The target is the delta subunit of ATP synthase from Propionibacteriales, or possibly one domain of it. Its site is a largely helical surface where hydrophobic side chains lie among charged ones.

Target sequence: MRGSSARSQQTLLERVDTRVEDGADPEVLGDELFAVVEVLDAQPVLRRLLSDPASSEQAKRGMVNHLFGTGDKGLIRSLLSRDEGKVSGPTVELLGDAAALRWHSTRDLPDALERAGITAYLASAERAGQLDEVEDELFRFGRVVHGDPELRAAVGNRSLPVSQRRDLVDALLSGPALPATVALARQAAVGRHGSFETTLEDTGELAAQRRDRLVATVTSAIELGEAERNRLAEALGRYYGRQLHVNVVVDPRLMGGLTVQVGDDVIDGSVSGRLEDARRRISG

Starting design, an 89-residue minibinder: MDREERIVREAVEMVRRALRNGSPEEVAAQVYSVEAKAFRNNPRLAERVAAELVALFAEDGNEDLAEVAAESVRRVARVYEEFSPRRRR

Modelled complex:
């Protein structure tokens, strides 16, 4: 995924974090996002319509709400045998946000939504203090599968029905593994990207990256818009050489400028100047 | 009817359905799945399921699948041993 799709995906992933921080249940969000991905994989026309830049944002949000938010149409229920018949409000909002973003190809939208579902489960594990354990479980299961050719065939053979592959993963891991691990491994069995083992490795790497990300607390006299937050996160990420998440604290008493704290570091005006210089070089 | 007996009968029926409609690979995966599900209840139940499947396949002359059923329960046991919650602690 390259160019505008990569930026759109990053924006979507940040909105996942925001909704979880605002009280959305991350496991419900992740489960519903995976269900939506399954619908989009099965419905190329819908995938194309939601990715189409010619359609207005309002039209796309209306379509998302109609198909996934009302329950009466039951698209999720009829295609995926889910009892709810709809997805939750936070999921409808994320789907609308995703449809309003720019995607280079029709596959990029469902790929980004799958990554968003993975991110939601990783956020759930992180909040429970279980992110290290989920990473370990994904690695260990990947090694078990790698070392057993018949298990590898049973979870990864794409001529087998997706439901059968997912059911086997559930049968093996429910109980001994954490719920987030089970959910992520079940999604890997869908086989949307490479082999089962490769998908587990990639998911484990996302967990490791999330564990190691820096969190910057930015104190500002005024609220920062999403574009400003993203630029700041990108600039700080280049400065630290690592992925950053930016939290903004608004302090109206602050007399101009920004204060940035990353761990124990406090960044003053001289660092702000270097960040501004780097931004100018990139944007030309 | 005994709960465990019901589980065994359901597992065998799921494999019979796969045998009628699926490739050998699909049948083998179904065997693995029902044995894993039984093992989650208890290891002896998985062994009972495996024994019934071996008998089923042997009666049908499917000696290769009978071997799969016997071998798959041992693989399930190995997975659970390596992935036991006690190993996480």
């Amino acid at each position: 995924m390259r160019g505008s799709s990569a930026r759109s995906q990053q924006t979507l992933l940040e909105r996942v974090d925001t909704r979880v921080e605002d009280g959305a249940d991350p496991e419900v969000l992740g489960d519903e996002l995976f269900a939506v991905v399954e619908v989009l994989d099965a419905q190329p026309v819908l995938r194309r319509l939601l990715s189409d830049p010619a359609s207005s944002e309002q039209a796309k949000r209306g379509m998302v709400n109609h198909l996934f938010g009302t329950g009466d149409k039951g698209l999720i229920r009829s295609l995926l045998s889910r009892d709810e018949g709809k997805v939750s409000g936070p999921t409808v909002e994320l789907l609308g946000d995703a449809a309003a973003l720019r995607w280079h190809s029709t596959r990029d939208l469902p790929d980004a939504l799958e990554r968003a579902g993975i991110t939601a489960y990783l956020a759930s594990a992180e909040r429970a203090g279980q992110l290290d354990e989920v990473e370990d479980e994904l690695f260990r299961f990947g090694r078990v599968v790698h070392g057993d050719p018949e298990l590898r065939a049973a979870v990864g053979n794409r001529s087998l029905p997706v439901s059968q592959r997912r059911d086997l993963v559930d049968a093996l891991l429910s109980g001994p593994a954490l719920p987030a691990t089970v959910a992520l491994a079940r999604q890997a069995a869908v086989g949307r990207h490479g082999s089962f083992e490769t998908t587990l490795e990639d998911t484990g790497e996302l967990a490791a990256q999330r564990r190691d990300r820096l969190v910057a607390t930015v104190t500002s006299a005024i609220e920062l818009g999403e574009a400003e937050r993203n630029r700041l996160a990108e600039a700080l990420g280049r400065y630290y050489g690592r992925q950053l998440h930016v939290n903004v604290v608004v302090d109206p008493r602050l007399m101009g400028g920004l204060t940035v704290q990353v761990g124990d570091d406090v960044i003053d005006g001289s660092v702000s100047g270097r960040l501004e210089d780097a931004r100018r070089r990139i944007s030309g | 009817m005994d709960r465990e007996e019901r589980i065994v009968r359901e597992a065998v029926e799921m494999v019979r359905r796969a045998l009628r409609n699926g490739s050998p690979e699909e049948v083998a995966a179904q065997v693995y799945s029902v044995e894993a599900k039984a093992f989650r209840n208890n290891p002896r139940l998985a062994e009972r399921v495996a024994a019934e499947l071996v008998a089923l396949f042997a009666e049908d002359g499917n000696e290769d699948l009978a071997e799969v059923a016997a071998e798959s329960v041992r693989r399930v046991a190995r997975v659970y041993e390596e992935f036991s919650p006690r190993r996480r602690r």

Binder helix 2 lies against target L151, L160, L168, A171 and L172, while binder helix 4 meets the target from E137 to E150 and around P176. All structures and outcomes here are computed predictions, and none has been confirmed by experiment. Each mutant is compared with the parent sequence, meaning the best design up to that point.

The mutant R75->Y/F83->Y ranks far worse than the starting design. In helix 4 of the parent sequence, R75 forms salt bridges with target D148 and E150, and F83 sits among target residues including F141, L173 and P176. The tyrosines remove a positive charge and bring a hydroxyl to a partly hydrophobic patch. Either could be costly, but the mutant has no reliable placement on the target to show which.

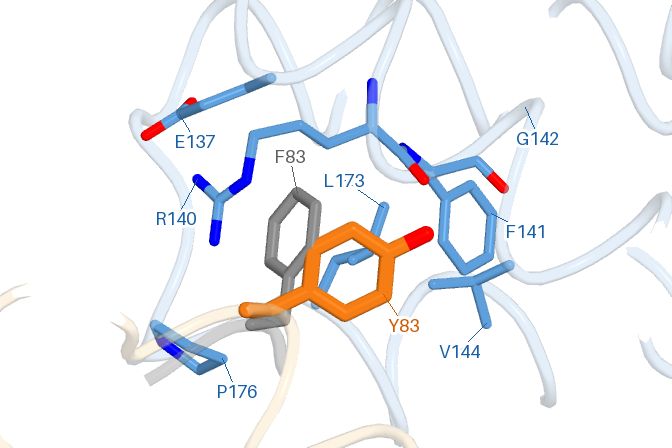
Binder F83->Y, overlaid on the parent's pose near target E137, F141, L173 and P176, with the old side chain gray, the new one orange and target residues blue. Dashes in these pictures mark polar contacts in a single prediction; a bond that most other predictions lack is treated as absent in the text.

Y80->K/F83->G is also a far poorer predicted binder. In the parent sequence, Y80 on helix 4 hydrogen-bonds to the backbone of target A171 and rests against L172 and P176. The mutant's position is uncertain, but trading two aromatic rings for a charge and a helix-weakening glycine probably strips away hydrophobic packing.

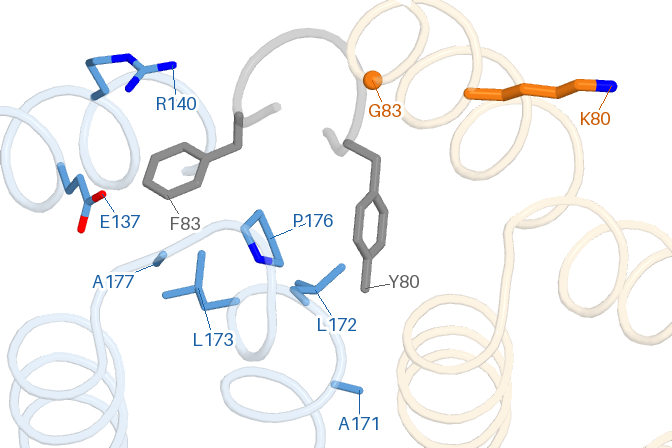
Binder Y80->K/F83->G, overlaid on the parent's pose beside target A171, L172, L173 and P176.

With Y32->R/E82->L, the design ranks far worse. Y32 on binder helix 2 originally lies against target L151 and L168, while E82 on helix 4 touches target V144 and has a backbone hydrogen bond with R140. No dependable binding mode emerges for the mutant. Arginine may suit the target leucines poorly, although the two substitutions are not separated.

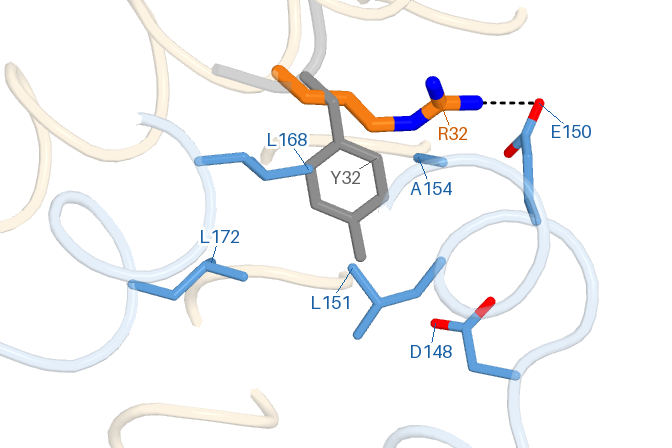
Binder Y32->R with target E150, L151, A154 and L168.

A29->I/D64->R ranks far better and becomes the parent sequence. A29 on binder helix 2 hardly reaches the target, whereas isoleucine fits against target A154, L160, Q164, R165 and L168. Binder E26 loses its backbone hydrogen bond to target Q164, and position 64 on helix 4 has no persistent contact before or after. Filling a largely nonpolar hollow is a plausible source of the gain, but the charge reversal may also matter.

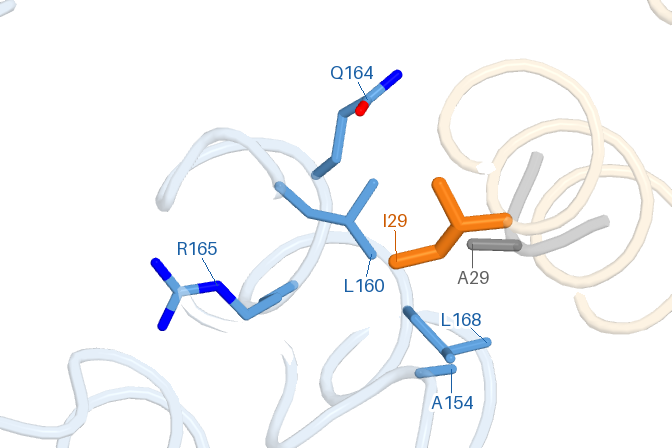
Binder A29->I among target A154, L160, Q164, R165 and L168.

I29->R/A36->D yields a far poorer predicted binder. Both helix 2 positions face nonpolar surface in the parent sequence, I29 in its hollow and A36 against target A171 and L172. The mutant cannot be placed with confidence, consistent with the cost of burying charged groups there.

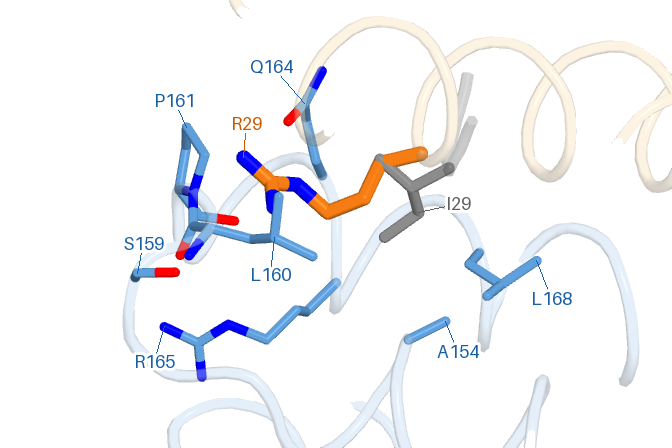
Binder I29->R, overlaid on the parent's pose near target A154, L160, R165 and L168.

The mutant E25->V/P85->D ranks far worse. On binder helix 2, E25 only grazes target N157 and L160, while valine settles against L160. In the terminal loop, D85 gains a backbone hydrogen bond to target R140 where proline had no lasting contact. Elsewhere, binder R40 and R75 gain interactions, but I29, Y32 and K37 lose target R165, L151 and A171, respectively. Helix 2 may be seated less well, though these mixed changes do not explain so large a drop.

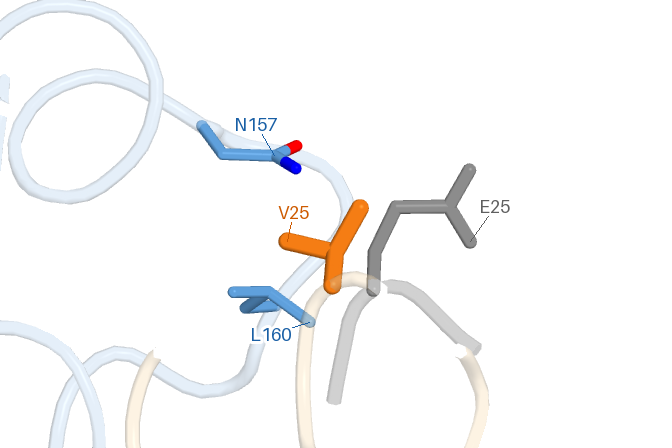
Binder E25->V beside target N157 and L160.

E10->D/S33->T is a better predicted binder, and both substitutions are carried forward. Position 10 on helix 1 stays out of the interface. On helix 2, serine makes only glancing contacts, whereas threonine, with its extra methyl group, rests on target D167. Binder Y32 gains a hydrogen bond to target E150 and contact with A154, and binder R88 gains a salt bridge to target E137. The benefit may come from this wider adjustment and cannot be assigned to either substitution.

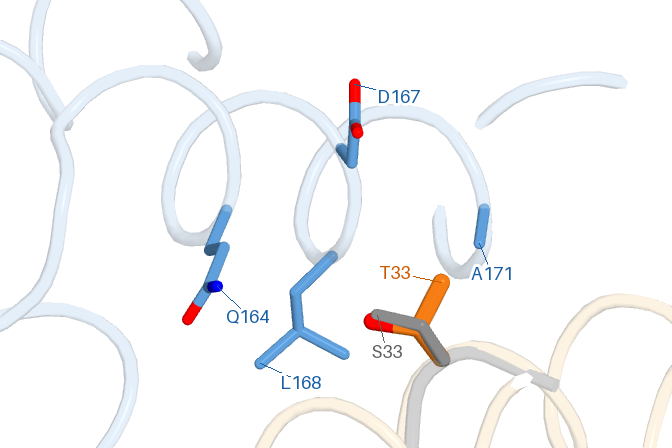
Binder S33->T with target Q164, D167, L168 and A171.

E26->P/I29->M ranks worse than the new parent sequence. On helix 2, proline keeps contact with target L160 but loses P161, and methionine occupies the isoleucine's hollow without reaching target R165. Binder E25 gains a hydrogen bond to target N157, but the newly acquired Y32 hydrogen bond and R88 salt bridge disappear. Proline's constrained backbone or methionine's flexibility could loosen the fit.

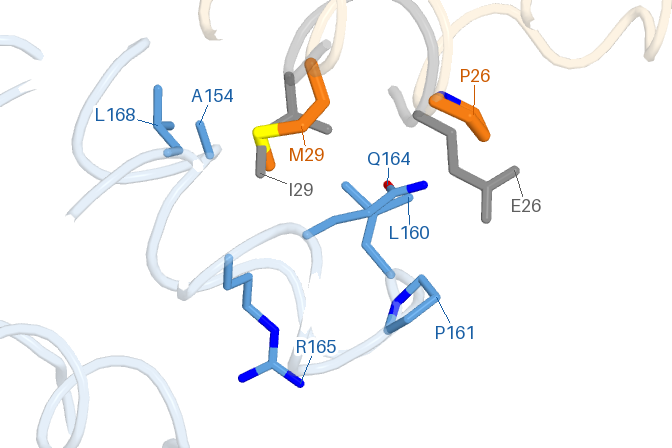
Binder E26->P/I29->M near target A154, L160, P161, Q164 and L168.

I29->A/R88->H ranks about level with the parent sequence, which is retained. Alanine keeps only the contact with target Q164, and histidine in the terminal loop gives up the salt bridges to target E133 and E137. Binder E26 recovers its backbone hydrogen bond to target Q164. The contacts do not readily explain this tolerance, which cautions against crediting I29 alone for the earlier gain.

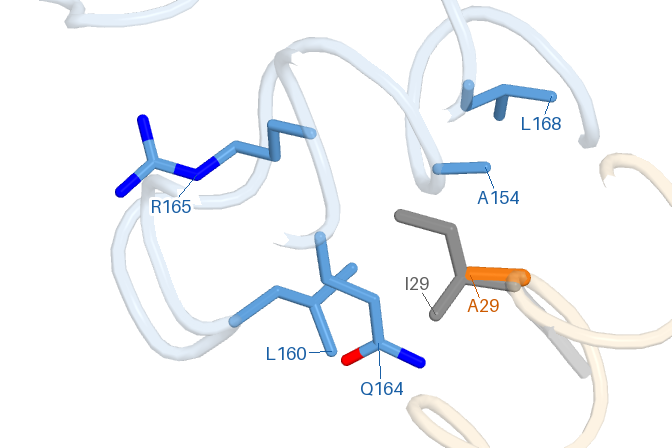
Binder I29->A among target A154, L160, Q164, R165 and L168.

T33->A/F83->L makes little difference to the ranking and is not kept. Alanine loses the contact with target D167. Leucine covers less surface than phenylalanine but still meets target R140, F141 and P176, while binder R40 and Y80 pick up target G175. An aromatic ring therefore seems dispensable at position 83 when a hydrophobic side chain remains.

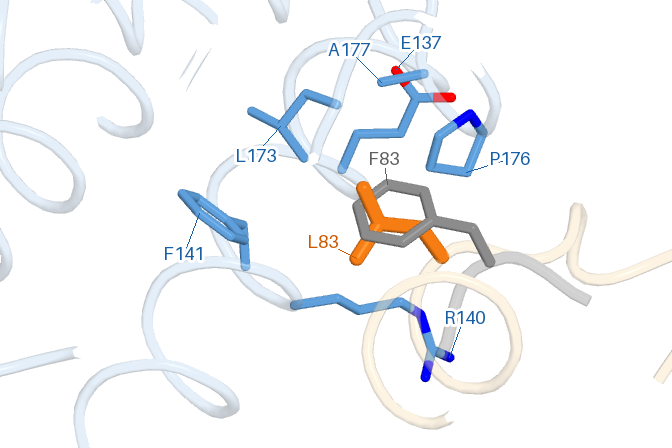
Binder F83->L with target E137, R140, F141, L173 and P176.

For E26->D/R88->W, predicted binding is essentially unchanged, and the parent sequence stands. The shorter aspartate draws back from target L160 and P161. Tryptophan forfeits the salt bridges to target E133 and E137 but also removes a positive charge near target R140. These effects may offset each other, or salt bridges from a terminal loop may simply contribute little.

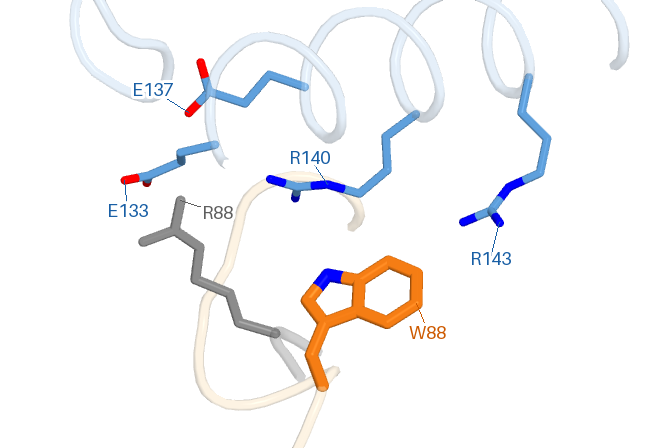
Binder R88->W near target E133, E137, R140 and R143.

M14->E/I29->A ranks far worse. Position 14 on helix 1 has no stable target contact in either form. Alanine at 29 retains only target A154 and Q164, binder Y32 loses target E150 and A154, and binder K37 loses target A171. Because I29->A is tolerated alongside R88->H, suspicion falls on M14->E or the combination, perhaps through disturbance of the binder's own fold.

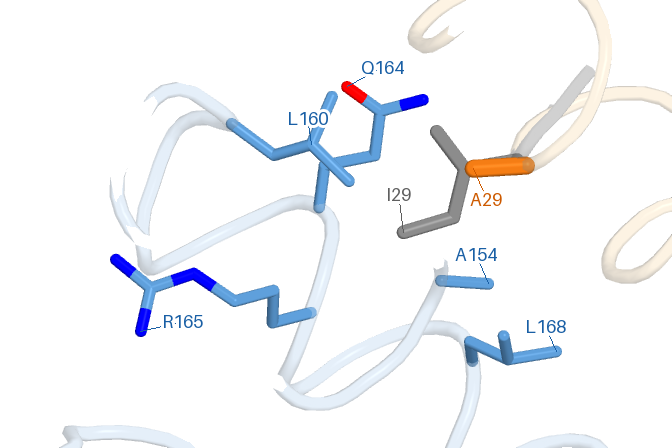
Binder I29->A facing target A154, L160, Q164, R165 and L168.

The mutant E25->D/R87->Y is a comparable predicted binder and is not adopted. Aspartate forms a hydrogen bond with target N157, which glutamate only brushes, while loop position 87 makes no sustained contact with either side chain. A hydrogen bond at the edge of an interface competes with water, which may be why no gain appears.

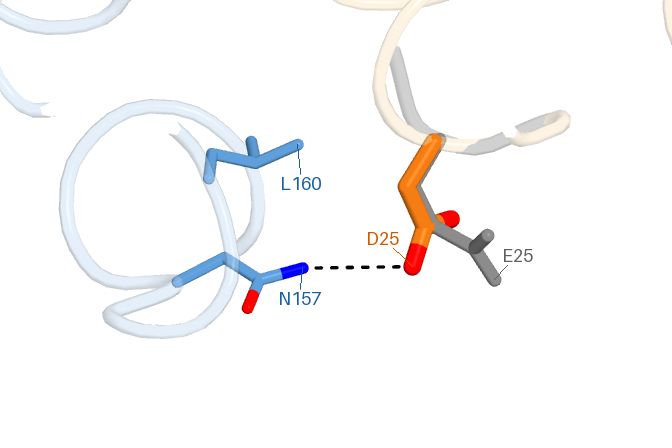
Binder E25->D beside target N157 and L160.

With T33->V/K37->T, the design is a far poorer predicted binder. Valine extends the packing of position 33 from target D167 to L168 and A171, but threonine at 37 largely loses the lysine's contact with A171. Elsewhere, binder E26 gains a hydrogen bond to target Q164, and binder R40 loses one to the backbone of target S174. The contacts give no clear cause, though an additional beta-branched residue might destabilize helix 2.

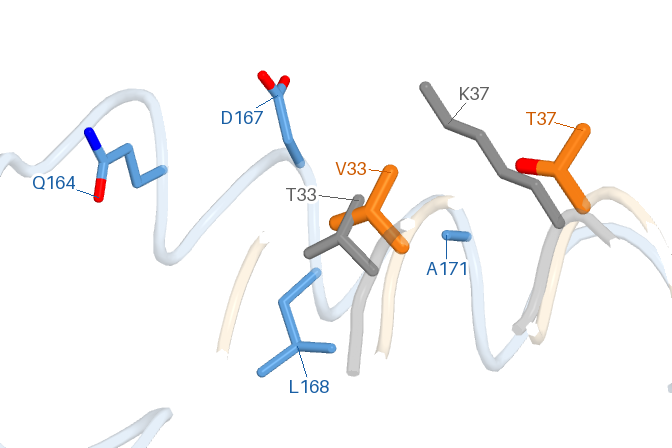
Binder T33->V/K37->T with target Q164, D167, L168 and A171.

E82->A/F83->L ranks better and is carried forward. On helix 4, alanine keeps the backbone hydrogen bond to target R140 but no longer touches V144, and leucine retains only target E137 and P176. Binder R40 and Y80 again gain target G175, while R40 loses its bond to target S174 and R88 its salt bridge to target E137. The thinner contacts do not account for the improvement. Since F83->L is neutral alongside T33->A, the helix-favoring alanine at 82 may help, but neither substitution is tested alone.

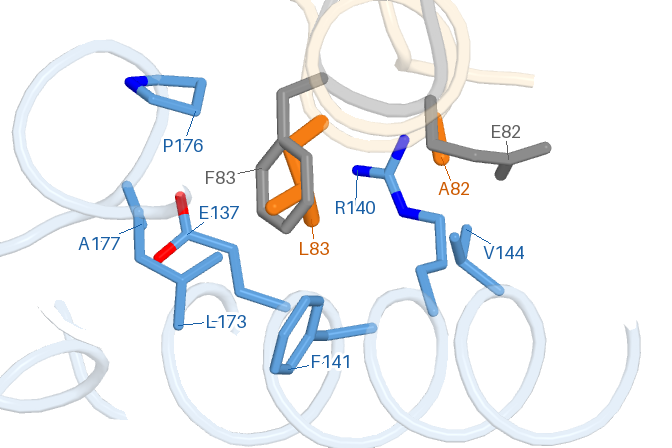
Binder E82->A/F83->L near target E137, R140, F141, V144 and P176.

The best design overall carries E10->D/A29->I/S33->T/D64->R/E82->A/F83->L. It ranks far better than the starting design and has a confidently predicted interface, in which binder R64 now forms a salt bridge with target E150.

Final sequence: MDREERIVRDAVEMVRRALRNGSPEEVAIQVYTVEAKAFRNNPRLAERVAAELVALFAEDGNERLAEVAAESVRRVARVYEALSPRRRR

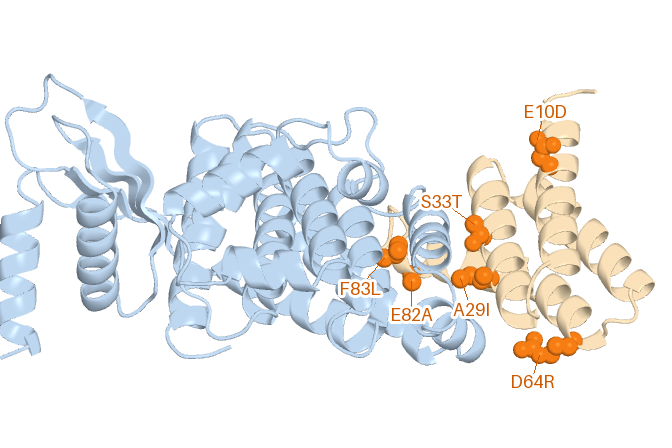
The whole final complex, with the target pale blue, the binder pale orange and side chains that differ from the start as orange spheres.

The predictions favor a binder that covers the target's hydrophobic surface with two helices and complements the neighboring charges. On helix 2, this means isoleucine at 29 against target A154, L160 and L168, although alanine is tolerated in one context, tyrosine at 32 to pack and hydrogen-bond at target E150, and a small nonpolar residue at 36 against target A171 and L172. Binder T33, K37 and R40 complete that face. On helix 4, the favored design presents arginines at 64, 75 and 78 to target D148 and E150, with valine at 79, tyrosine at 80, alanine at 82 and a hydrophobic residue such as leucine at 83 around target F141 and P176. Binder loop positions 87 and 88 appear permissive.

Because the substitutions come in pairs, the features to avoid are inferences: charges at binder positions 14, 29, 32, 36 and 80, loss of the arginine at 75, and glycine or tyrosine at 83. The pairs E25->V/P85->D, E26->P/I29->M and T33->V/K37->T are also disfavored despite each gaining some contact, so new contacts alone do not make a better predicted binder.